# Mutating a minibinder against adenine phosphoribosyltransferase

The target is adenine phosphoribosyltransferase from Thermoanaerobacter pseudethanolicus.

Target sequence: MTLEEIKMMIREIPDFPKKGIKFKDITPVLKDAKAFNYSIEMLAKALEGRKFDLIAAPEARGFLFGAPLAYRLGVGFVPVRKPGKLPAETLSYEYELEYGTDSLEIHKDAVLEGQRVVIVDDLLATGGTIYASAKLVESLGGIVDSIIFLTELTFLDGRKKLDGYDIISLIKF

Starting binder sequence: GLTLRERLRLLYRIFRDAMEEYREELRRNPDASSSAAAAIDDDYFEDTFEDFLYNPPEYSDAEILRLARQ

Co-folded model of the target and the binder:
């Protein structure tokens, strides 16, 4: 299996939610056991030789890759979520997007001072969600070792938003 | 032409309006539950907006402006 085969499995749904819109659906990659396993193995391979304590990922699709990757690598997993979703005391970070503002939260006890964290998501688009995730980790005293994505929309130049971090993406669009 | 910021703002509006229309359609369908319409909330919308962006090179400025009309 190859990364190009994974790229081709991302389904296009025409005219959803309305006529003229082309919605891309990554769920065929999740459903196919060989494709999903291969995706996790390639993410793990890209992190080979790195030493870190935790994987963090934003909801919801970041969880779908971040949690299996943390299991595969034998490290802990830390969720980053929209406001009001985490059940204990949180730290918040508000950020601006080209189309509005948003915010994310992390548990105050999620990362200890000096721990190294890899941040994982399925897709790098504008970089805002991941930038906020990185700032939350750093605000807790963590060190962002690297940021890794299965896919990247290169025309949005999200890497520019994330300048200063070590960015890895496996599949570029 | 449209700047990247203008394109993203229009695409966000297009997707938001389309998802709201879809949510209203679910509410009107007697076989669709109101819980299905409730599941398409602001968090679901934000989570799926980037899926909509996977093929933005196929949207010309003219197509984006056309889609942005109500």
């Amino acid at each position: 299996m190859t990364l190009e085969e994974i790229k081709m499995m991302i389904r296009e749904i025409p005219d959803f939610p309305k006529k003229g819109i082309k919605f891309k659906d990554i769920t065929p990659v999740l459903k196919d056991a060989k494709a999903f396993n291969y995706s996790i193995e390639m993410l793990a391979k890209a992190l080979e030789g790195r030493k870190f304590d935790l994987i963090a990922a934003p909801e919801a699709r970041g969880f779908l890759f971040g949690a299996p990757l943390a299991y595969r690598l034998g490290v802990g997993f830390v969720p980053v979520r929209k406001p009001g979703k985490l059940p204990a005391e949180t730290l918040s970070y508000e950020y601006e997007l080209e189309y509005g503002t948003d915010s994310l939260e992390i548990h105050k006890d999620a990362v200890l001072e000096g721990q190294r964290v890899v941040i994982v998501d399925d897709l790098l688009a504008t970089g805002g969600t991941i930038y906020a995730s990185a700032k939350l980790v750093e605000s807790l005293g963590g060190i962002v070792d690297s940021i890794i994505f299965l896919t990247e929309l290169t025309f949005l130049d999200g890497r520019k938003k994330l300048d200063g971090y070590d960015i890895i993406s496996l599949i570029k669009f | 032409g449209l700047t990247l910021r203008e394109r993203l703002r229009l695409l966000y509006r297009i997707f938001r309006d389309a998802m709201e229309e879809y949510r209203e359609e679910l509410r009107r369908n007697p076989d669709a539950s109101s819980s299905a319409a409730a599941a398409i909330d602001d968090d679901y919308f934000e989570d799926t907006f980037e899926d909509f962006l996977y093929n933005p090179p196929e949207y010309s400025d003219a197509e984006i402006l056309r889609l942005a009309r109500q």

All structures here are predicted, and every binding outcome is computed from their interfaces rather than measured.

## p.Leu4Gln and p.Asp51Asn

What happens when the binder takes amide side chains in helices 1 and 3?

Prediction: The mutant is inferior by the score to the starting design, which remains the current lead. Neither can be placed reliably on the target, so contacts offer no explanation.

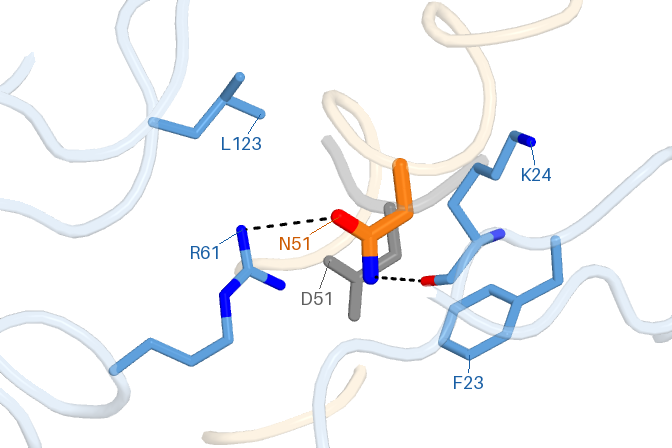
The binder's p.Asp51Asn with target Phe23, Lys24 and Arg61, showing the old side chain in gray, the new in orange and target residues in blue. In every panel, a dashed line is a polar contact in that particular model; a bond that most other predictions lack is treated as absent in the text.

## p.Leu4Gln and p.Tyr54Met

How does the same glutamine fare alongside methionine in helix 3?

Prediction: The effect is negative, and both mutations are dropped. The binding arrangement is still uncertain, and this pair alone cannot show which mutation is responsible.

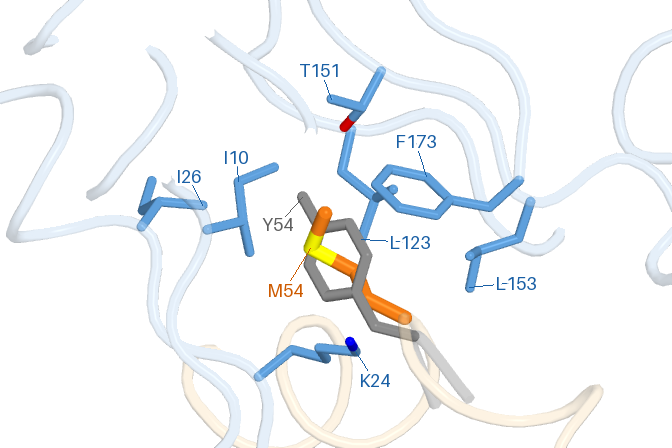
The binder's p.Tyr54Met among target Ile10, Leu123, Leu153 and Phe173.

## p.Tyr54Met

What does exchanging this aromatic ring for a flexible, nonpolar chain do alone?

Prediction: The score is essentially unchanged, and the current lead stays. There is no dependable pose, but the comparison suggests that p.Leu4Gln accounts for the previous loss.

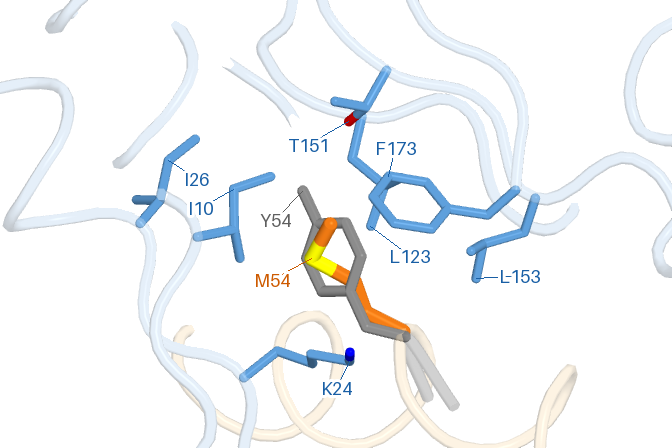
The binder's p.Tyr54Met with target Lys24, Thr151 and Phe173.

## p.Tyr12Met

Does methionine suit position 12 in the binder's first helix?

Prediction: This mutant is predicted to bind more weakly and is set aside. Its placement is too uncertain to show why.

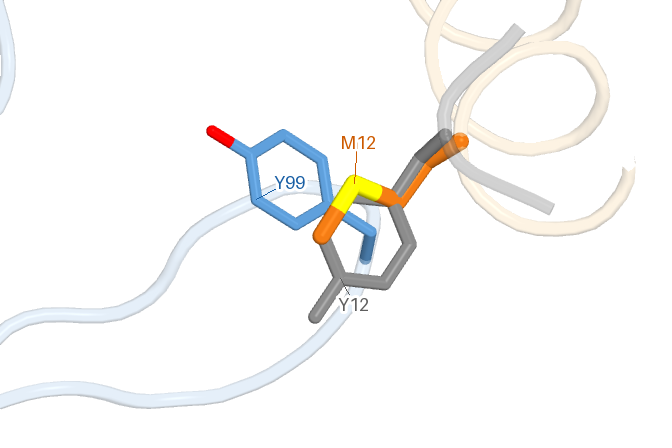
The binder's p.Tyr12Met beside target Tyr99.

## p.Tyr12Arg

What about a long, positively charged side chain there?

Prediction: Arginine is also inferior by the score, again without a reliable pose. Tyrosine stays.

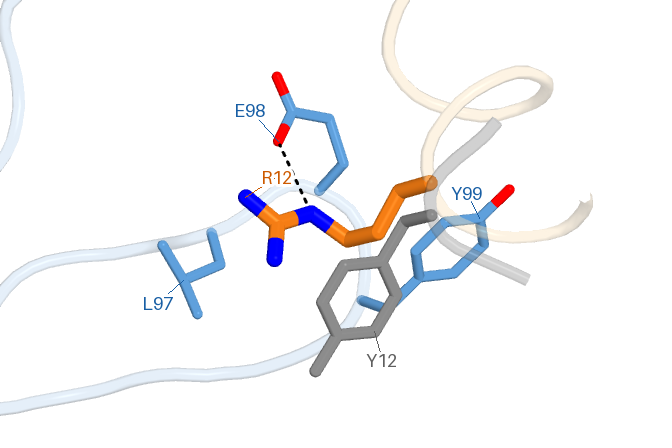
The binder's p.Tyr12Arg near target Leu97, Glu98 and Tyr99.

## p.Asn55Glu

How does helix 3 respond to an added negative charge?

Prediction: The effect is probably negative, so asparagine is retained. No trustworthy contacts are available to interpret.

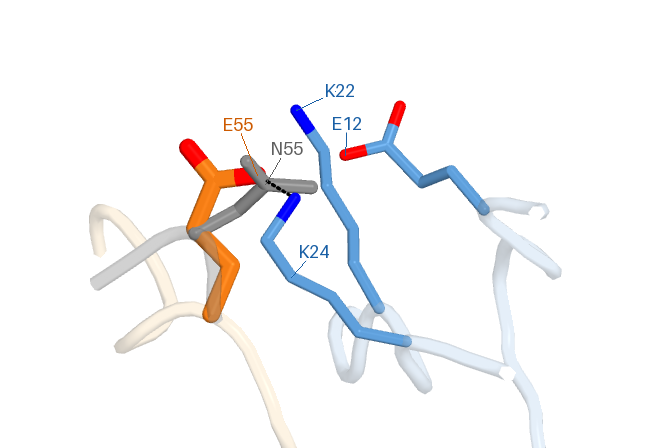
The binder's p.Asn55Glu near target Glu12, Lys22 and Lys24.

## p.Tyr12His and p.Asn55Ala

What follows from a smaller ring in helix 1 and alanine in helix 3?

Prediction: Weaker binding is expected, and the pair is discarded. How the binder sits on the target remains unresolved.

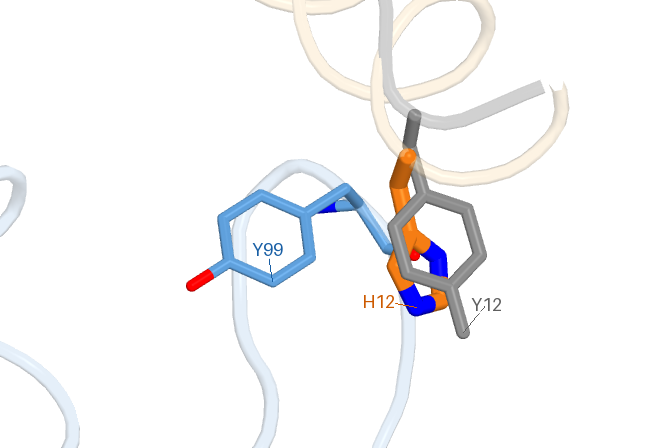
The binder's p.Tyr12His beside target Tyr99.

## p.Tyr12His, p.Glu50Lys, p.Asp51Asn and p.Pro56Ala

What if histidine comes with the replacement of two acids and a proline in helix 3?

Prediction: The mutant is predicted to bind more tightly and becomes the current lead, carrying all four mutations forward.

A credible pose now emerges. Binder Lys50 forms salt bridges with target Asp121 and Asp122 and rests against Arg61 and Leu123. Binder Asn51 lies against target Phe23 and Lys24, with a backbone-to-backbone hydrogen bond to Lys24 and a hydrogen bond to Arg61. Binder His12 meets target Tyr99, and binder Ala56 meets target Phe155.

The charge reversal plausibly helps, since the target's aspartates would repel a glutamate in this pose. No mutation is isolated, however, so the credit belongs to the combination.

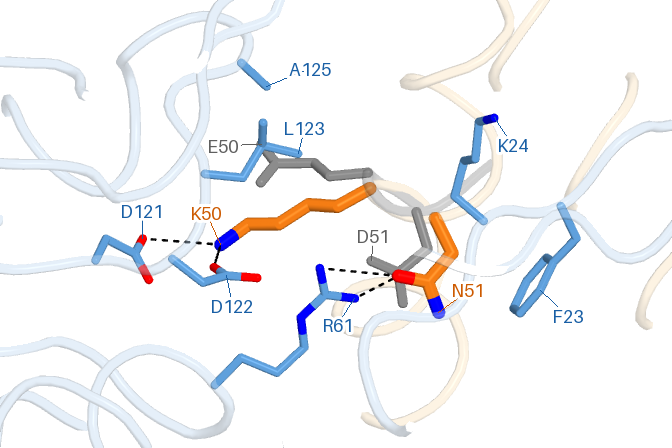
The binder's p.Asp51Asn and p.Glu50Lys with target Phe23, Lys24, Arg61, Asp121 and Asp122.

## p.Tyr22Val

Does side-chain size matter at this position in helix 1?

Prediction: The effect is neutral, and the current lead stands. Binder Tyr22 leans on target Phe16 and Pro17, whereas valine only grazes Pro17 and Lys18. New contacts elsewhere, including a salt bridge from binder Glu25 to target Lys18, may compensate.

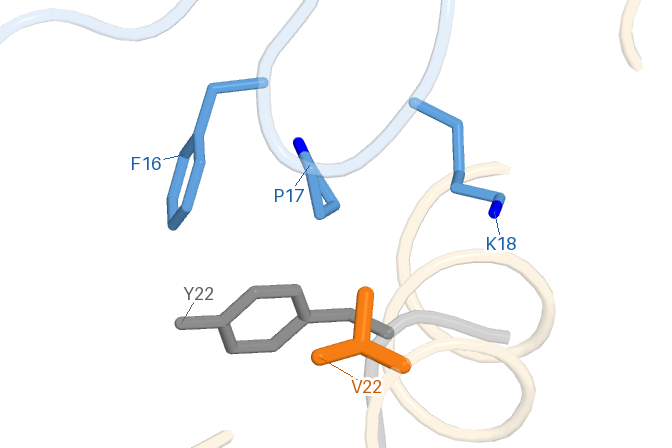
The binder's p.Tyr22Val near target Phe16, Pro17 and Lys18.

## p.Tyr59Met

What does methionine do in the loop after helix 3?

Prediction: The mutant scores about level with the current lead and is not adopted. Binder Tyr59 hydrogen-bonds to the backbone of target Gly20 and Lys22, while methionine finds no lasting partner. Those bonds may contribute little, perhaps because water can replace them.

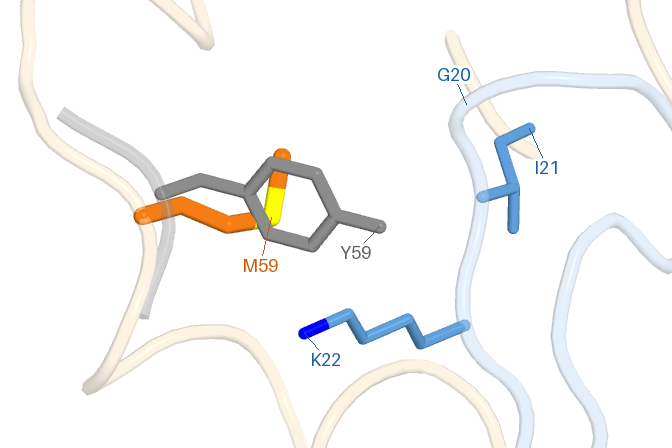
The binder's p.Tyr59Met near target Gly20, Ile21 and Lys22.

## p.Asp17Arg

What comes of reversing a charge in helix 1?

Prediction: The mutant is superior by the score and becomes the current lead. Neither side chain touches the target consistently, although binder Asp47 gains a salt bridge with target Arg61. The benefit may be indirect, through overall charge or helix stability; local contacts do not explain it.

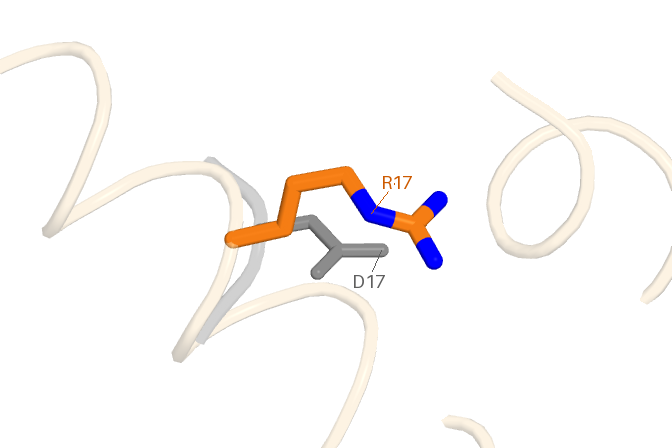
The binder's p.Asp17Arg, with no target residue close enough to draw.

## p.Tyr44Met

How does methionine compare with this tyrosine in helix 3?

Prediction: The effect is negative, so tyrosine stays. Binder Tyr44 only brushes target Phe16, and methionine makes no persistent contact. Elsewhere, binder Asp47 loses its bridge to target Arg61, and binder Asn51 and Asn55 lose hydrogen bonds to the target backbone, though Asn55 gains one to target Glu12. The ring may help position its helix.

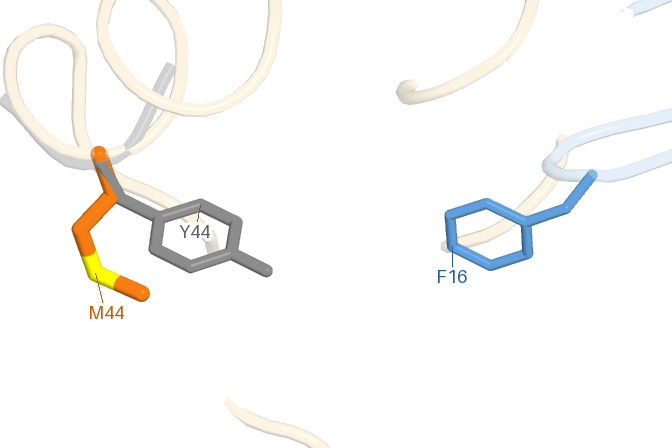
The binder's p.Tyr44Met beside target Phe16.

## p.Leu8Val, p.Tyr22Arg, p.Tyr54Met and p.Asn55Ala

What is the joint effect of these mutations in helices 1 and 3?

Prediction: Modelled binding hardly changes, and none is kept. Binder Val8 still meets target Glu98 but trades Leu156 for Tyr99, while binder Arg22 preserves the packing on target Phe16 and Pro17. Binder Met54 loses the hydrogen bond to target Thr151 but reaches Ile10 and Ile26. Binder Ala55 gives up a hydrogen bond to the backbone of target Lys22. Gains and losses may cancel.

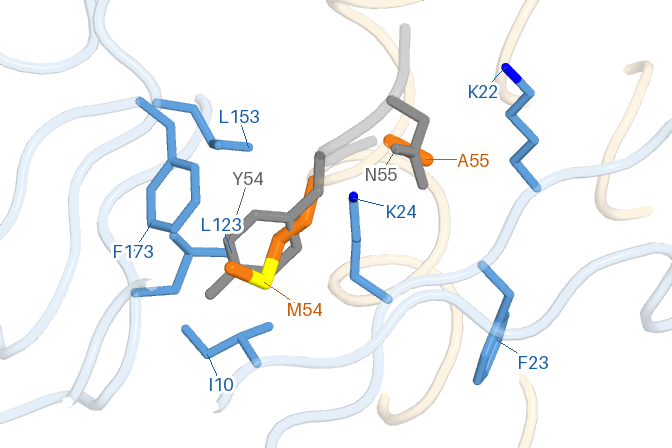
The binder's p.Tyr54Met and p.Asn55Ala with target Ile10, Lys22, Lys24 and Phe173.

## p.Thr48Gln and p.Tyr54Lys

How does helix 3 fare with a longer amide and another positive charge?

Prediction: This mutant is predicted to bind far more weakly and is rejected. In the current lead, binder Thr48 touches target Phe23, and binder Tyr54 nestles among target Lys24, Leu123, Leu153 and Phe173. The mutant no longer docks reliably. Placing a charge in that largely hydrophobic pocket is a likely cause, although glutamine may contribute.

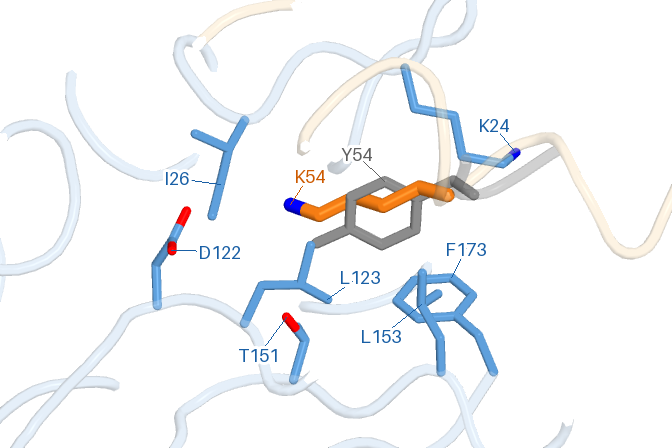
The binder's p.Tyr54Lys among target Leu123, Leu153 and Phe173.

## p.Asn51Gln

Does lengthening this amide in helix 3 make a difference?

Prediction: The score barely moves, leaving the current lead in place. Glutamine keeps the hydrogen bonds to target Lys24 and Arg61 and the contact with Phe23, while its other packing shifts from Lys24 to Arg61. Similar chemistry seems to do a similar job.

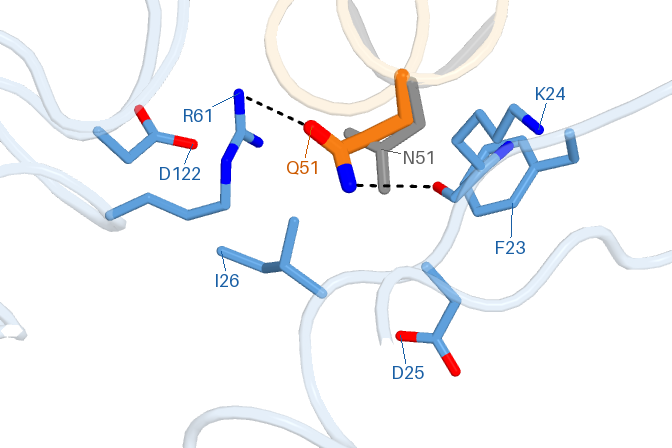
The binder's p.Asn51Gln with target Phe23, Lys24 and Arg61.

## p.Thr48Glu

What happens when this threonine in helix 3 becomes an acid?

Prediction: Glutamate is inferior by the score and is not retained. Both side chains contact target Phe23, but salt bridges disappear between binder Asp47 and target Arg61 and between binder Glu21 and target Lys18. A new one from binder Arg5 to target Glu98 apparently does not compensate. A carboxylate may be poorly suited to an aromatic neighbour.

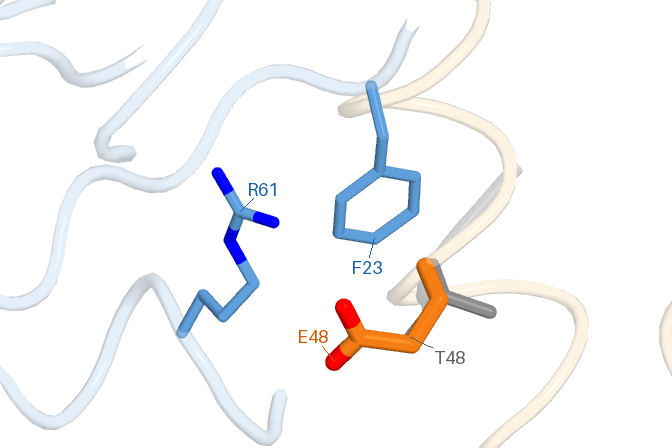
The binder's p.Thr48Glu near target Phe23 and Arg61.

## p.Asn51Met

How does a nonpolar side chain compare with the amide at position 51?

Prediction: The effect is slightly positive, and this mutant becomes the current lead. Methionine sacrifices asparagine's side-chain hydrogen bonds but keeps the backbone pairing with target Lys24, and packs against Arg61 as well as Phe23 and Lys24. Binder Lys50 meanwhile exchanges its bridge to target Asp121 for a hydrogen bond to Thr129. The added packing may narrowly outweigh the polar losses.

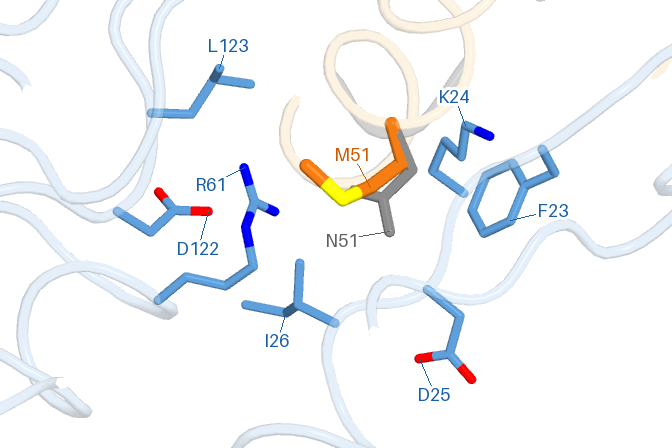
The binder's p.Asn51Met with target Phe23, Lys24 and Arg61.

## p.Met51Asn and p.Tyr54Met

What if asparagine returns while methionine takes position 54?

Prediction: Binding is expected to weaken, so the current lead stays. Binder Asn51 recovers its hydrogen bonds but stops packing against target Arg61. Binder Met54 reaches target Ile10 and loses the bond to Thr151. Contacts from binder Leu8, Arg9 and Phe49 to the target's Glu98–Tyr99 loop also vanish. Undoing the previous gain probably explains part of the decline.

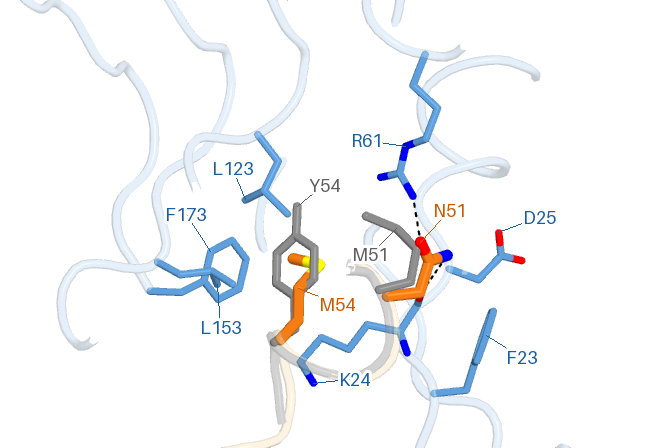
The binder's p.Tyr54Met and p.Met51Asn with target Phe23, Arg61, Leu123 and Phe173.

## p.Tyr54Met and p.Asn55Ala

How do these neighbouring mutations behave with binder Met51 in place?

Prediction: The mutant is slightly superior by the score, and both mutations join the current lead. Binder Met54 again trades the bond to target Thr151 for contact with Ile10. Binder Ala55 stays against target Lys22 and Lys24 without asparagine's hydrogen bond. Salt bridges form from binder Glu46 to target Lys82 and from binder Glu58 to target Lys24. A subtly adjusted fit may explain the gain, which cannot be assigned to either mutation alone.

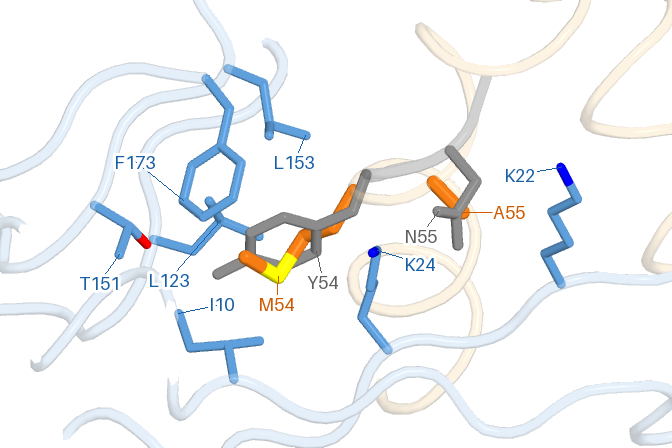
The binder's p.Tyr54Met and p.Asn55Ala with target Ile10, Lys22, Lys24 and Leu153.

## The resulting design and the target's preferences

This last mutant is the best overall. It is predicted to bind far more tightly than the starting design, with moderate confidence in its interface. It carries p.Tyr12His, p.Asp17Arg, p.Glu50Lys, p.Asp51Met, p.Tyr54Met, p.Asn55Ala and p.Pro56Ala.

Final binder sequence: GLTLRERLRLLHRIFRRAMEEYREELRRNPDASSSAAAAIDDDYFEDTFKMFLMAAPEYSDAEILRLARQ

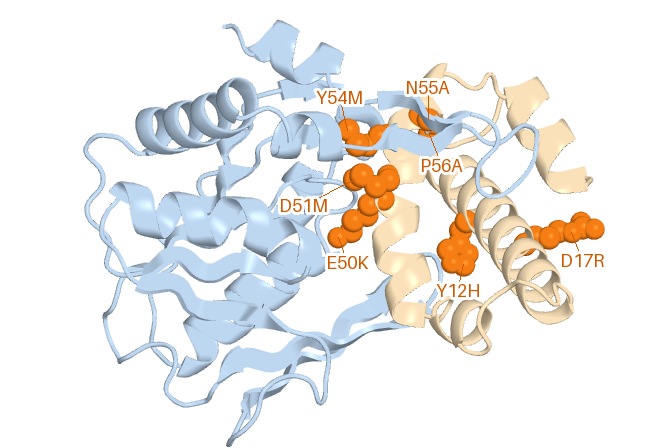
The final complex, with the target pale blue, the binder pale orange and side chains that differ from the start as orange spheres.

The predictions favor an interface centred on binder helix 3. Position 51 suits methionine, with amides close behind, lying against target Phe23 and pairing its backbone with Lys24. Position 54 takes methionine or tyrosine, depending on its neighbours, against target Leu123, Leu153 and Phe173. Binder Lys50, Ala56 and His12 are favored as part of a group, as is Ala55 alongside Met54 when Met51 is present. Arginine is preferred to aspartate at binder position 17, away from direct contact.

Acidic binder residues at 46, 47 and 58 complement the target's Lys82, Arg61 and Lys22/Lys24 respectively, whereas binder positions 22 and 59 tolerate the replacements tried. The predictions favor keeping binder Leu4, Tyr44 and Thr48, and avoiding glutamate at 48 and, probably, a charge at 54 in the target's hydrophobic pocket.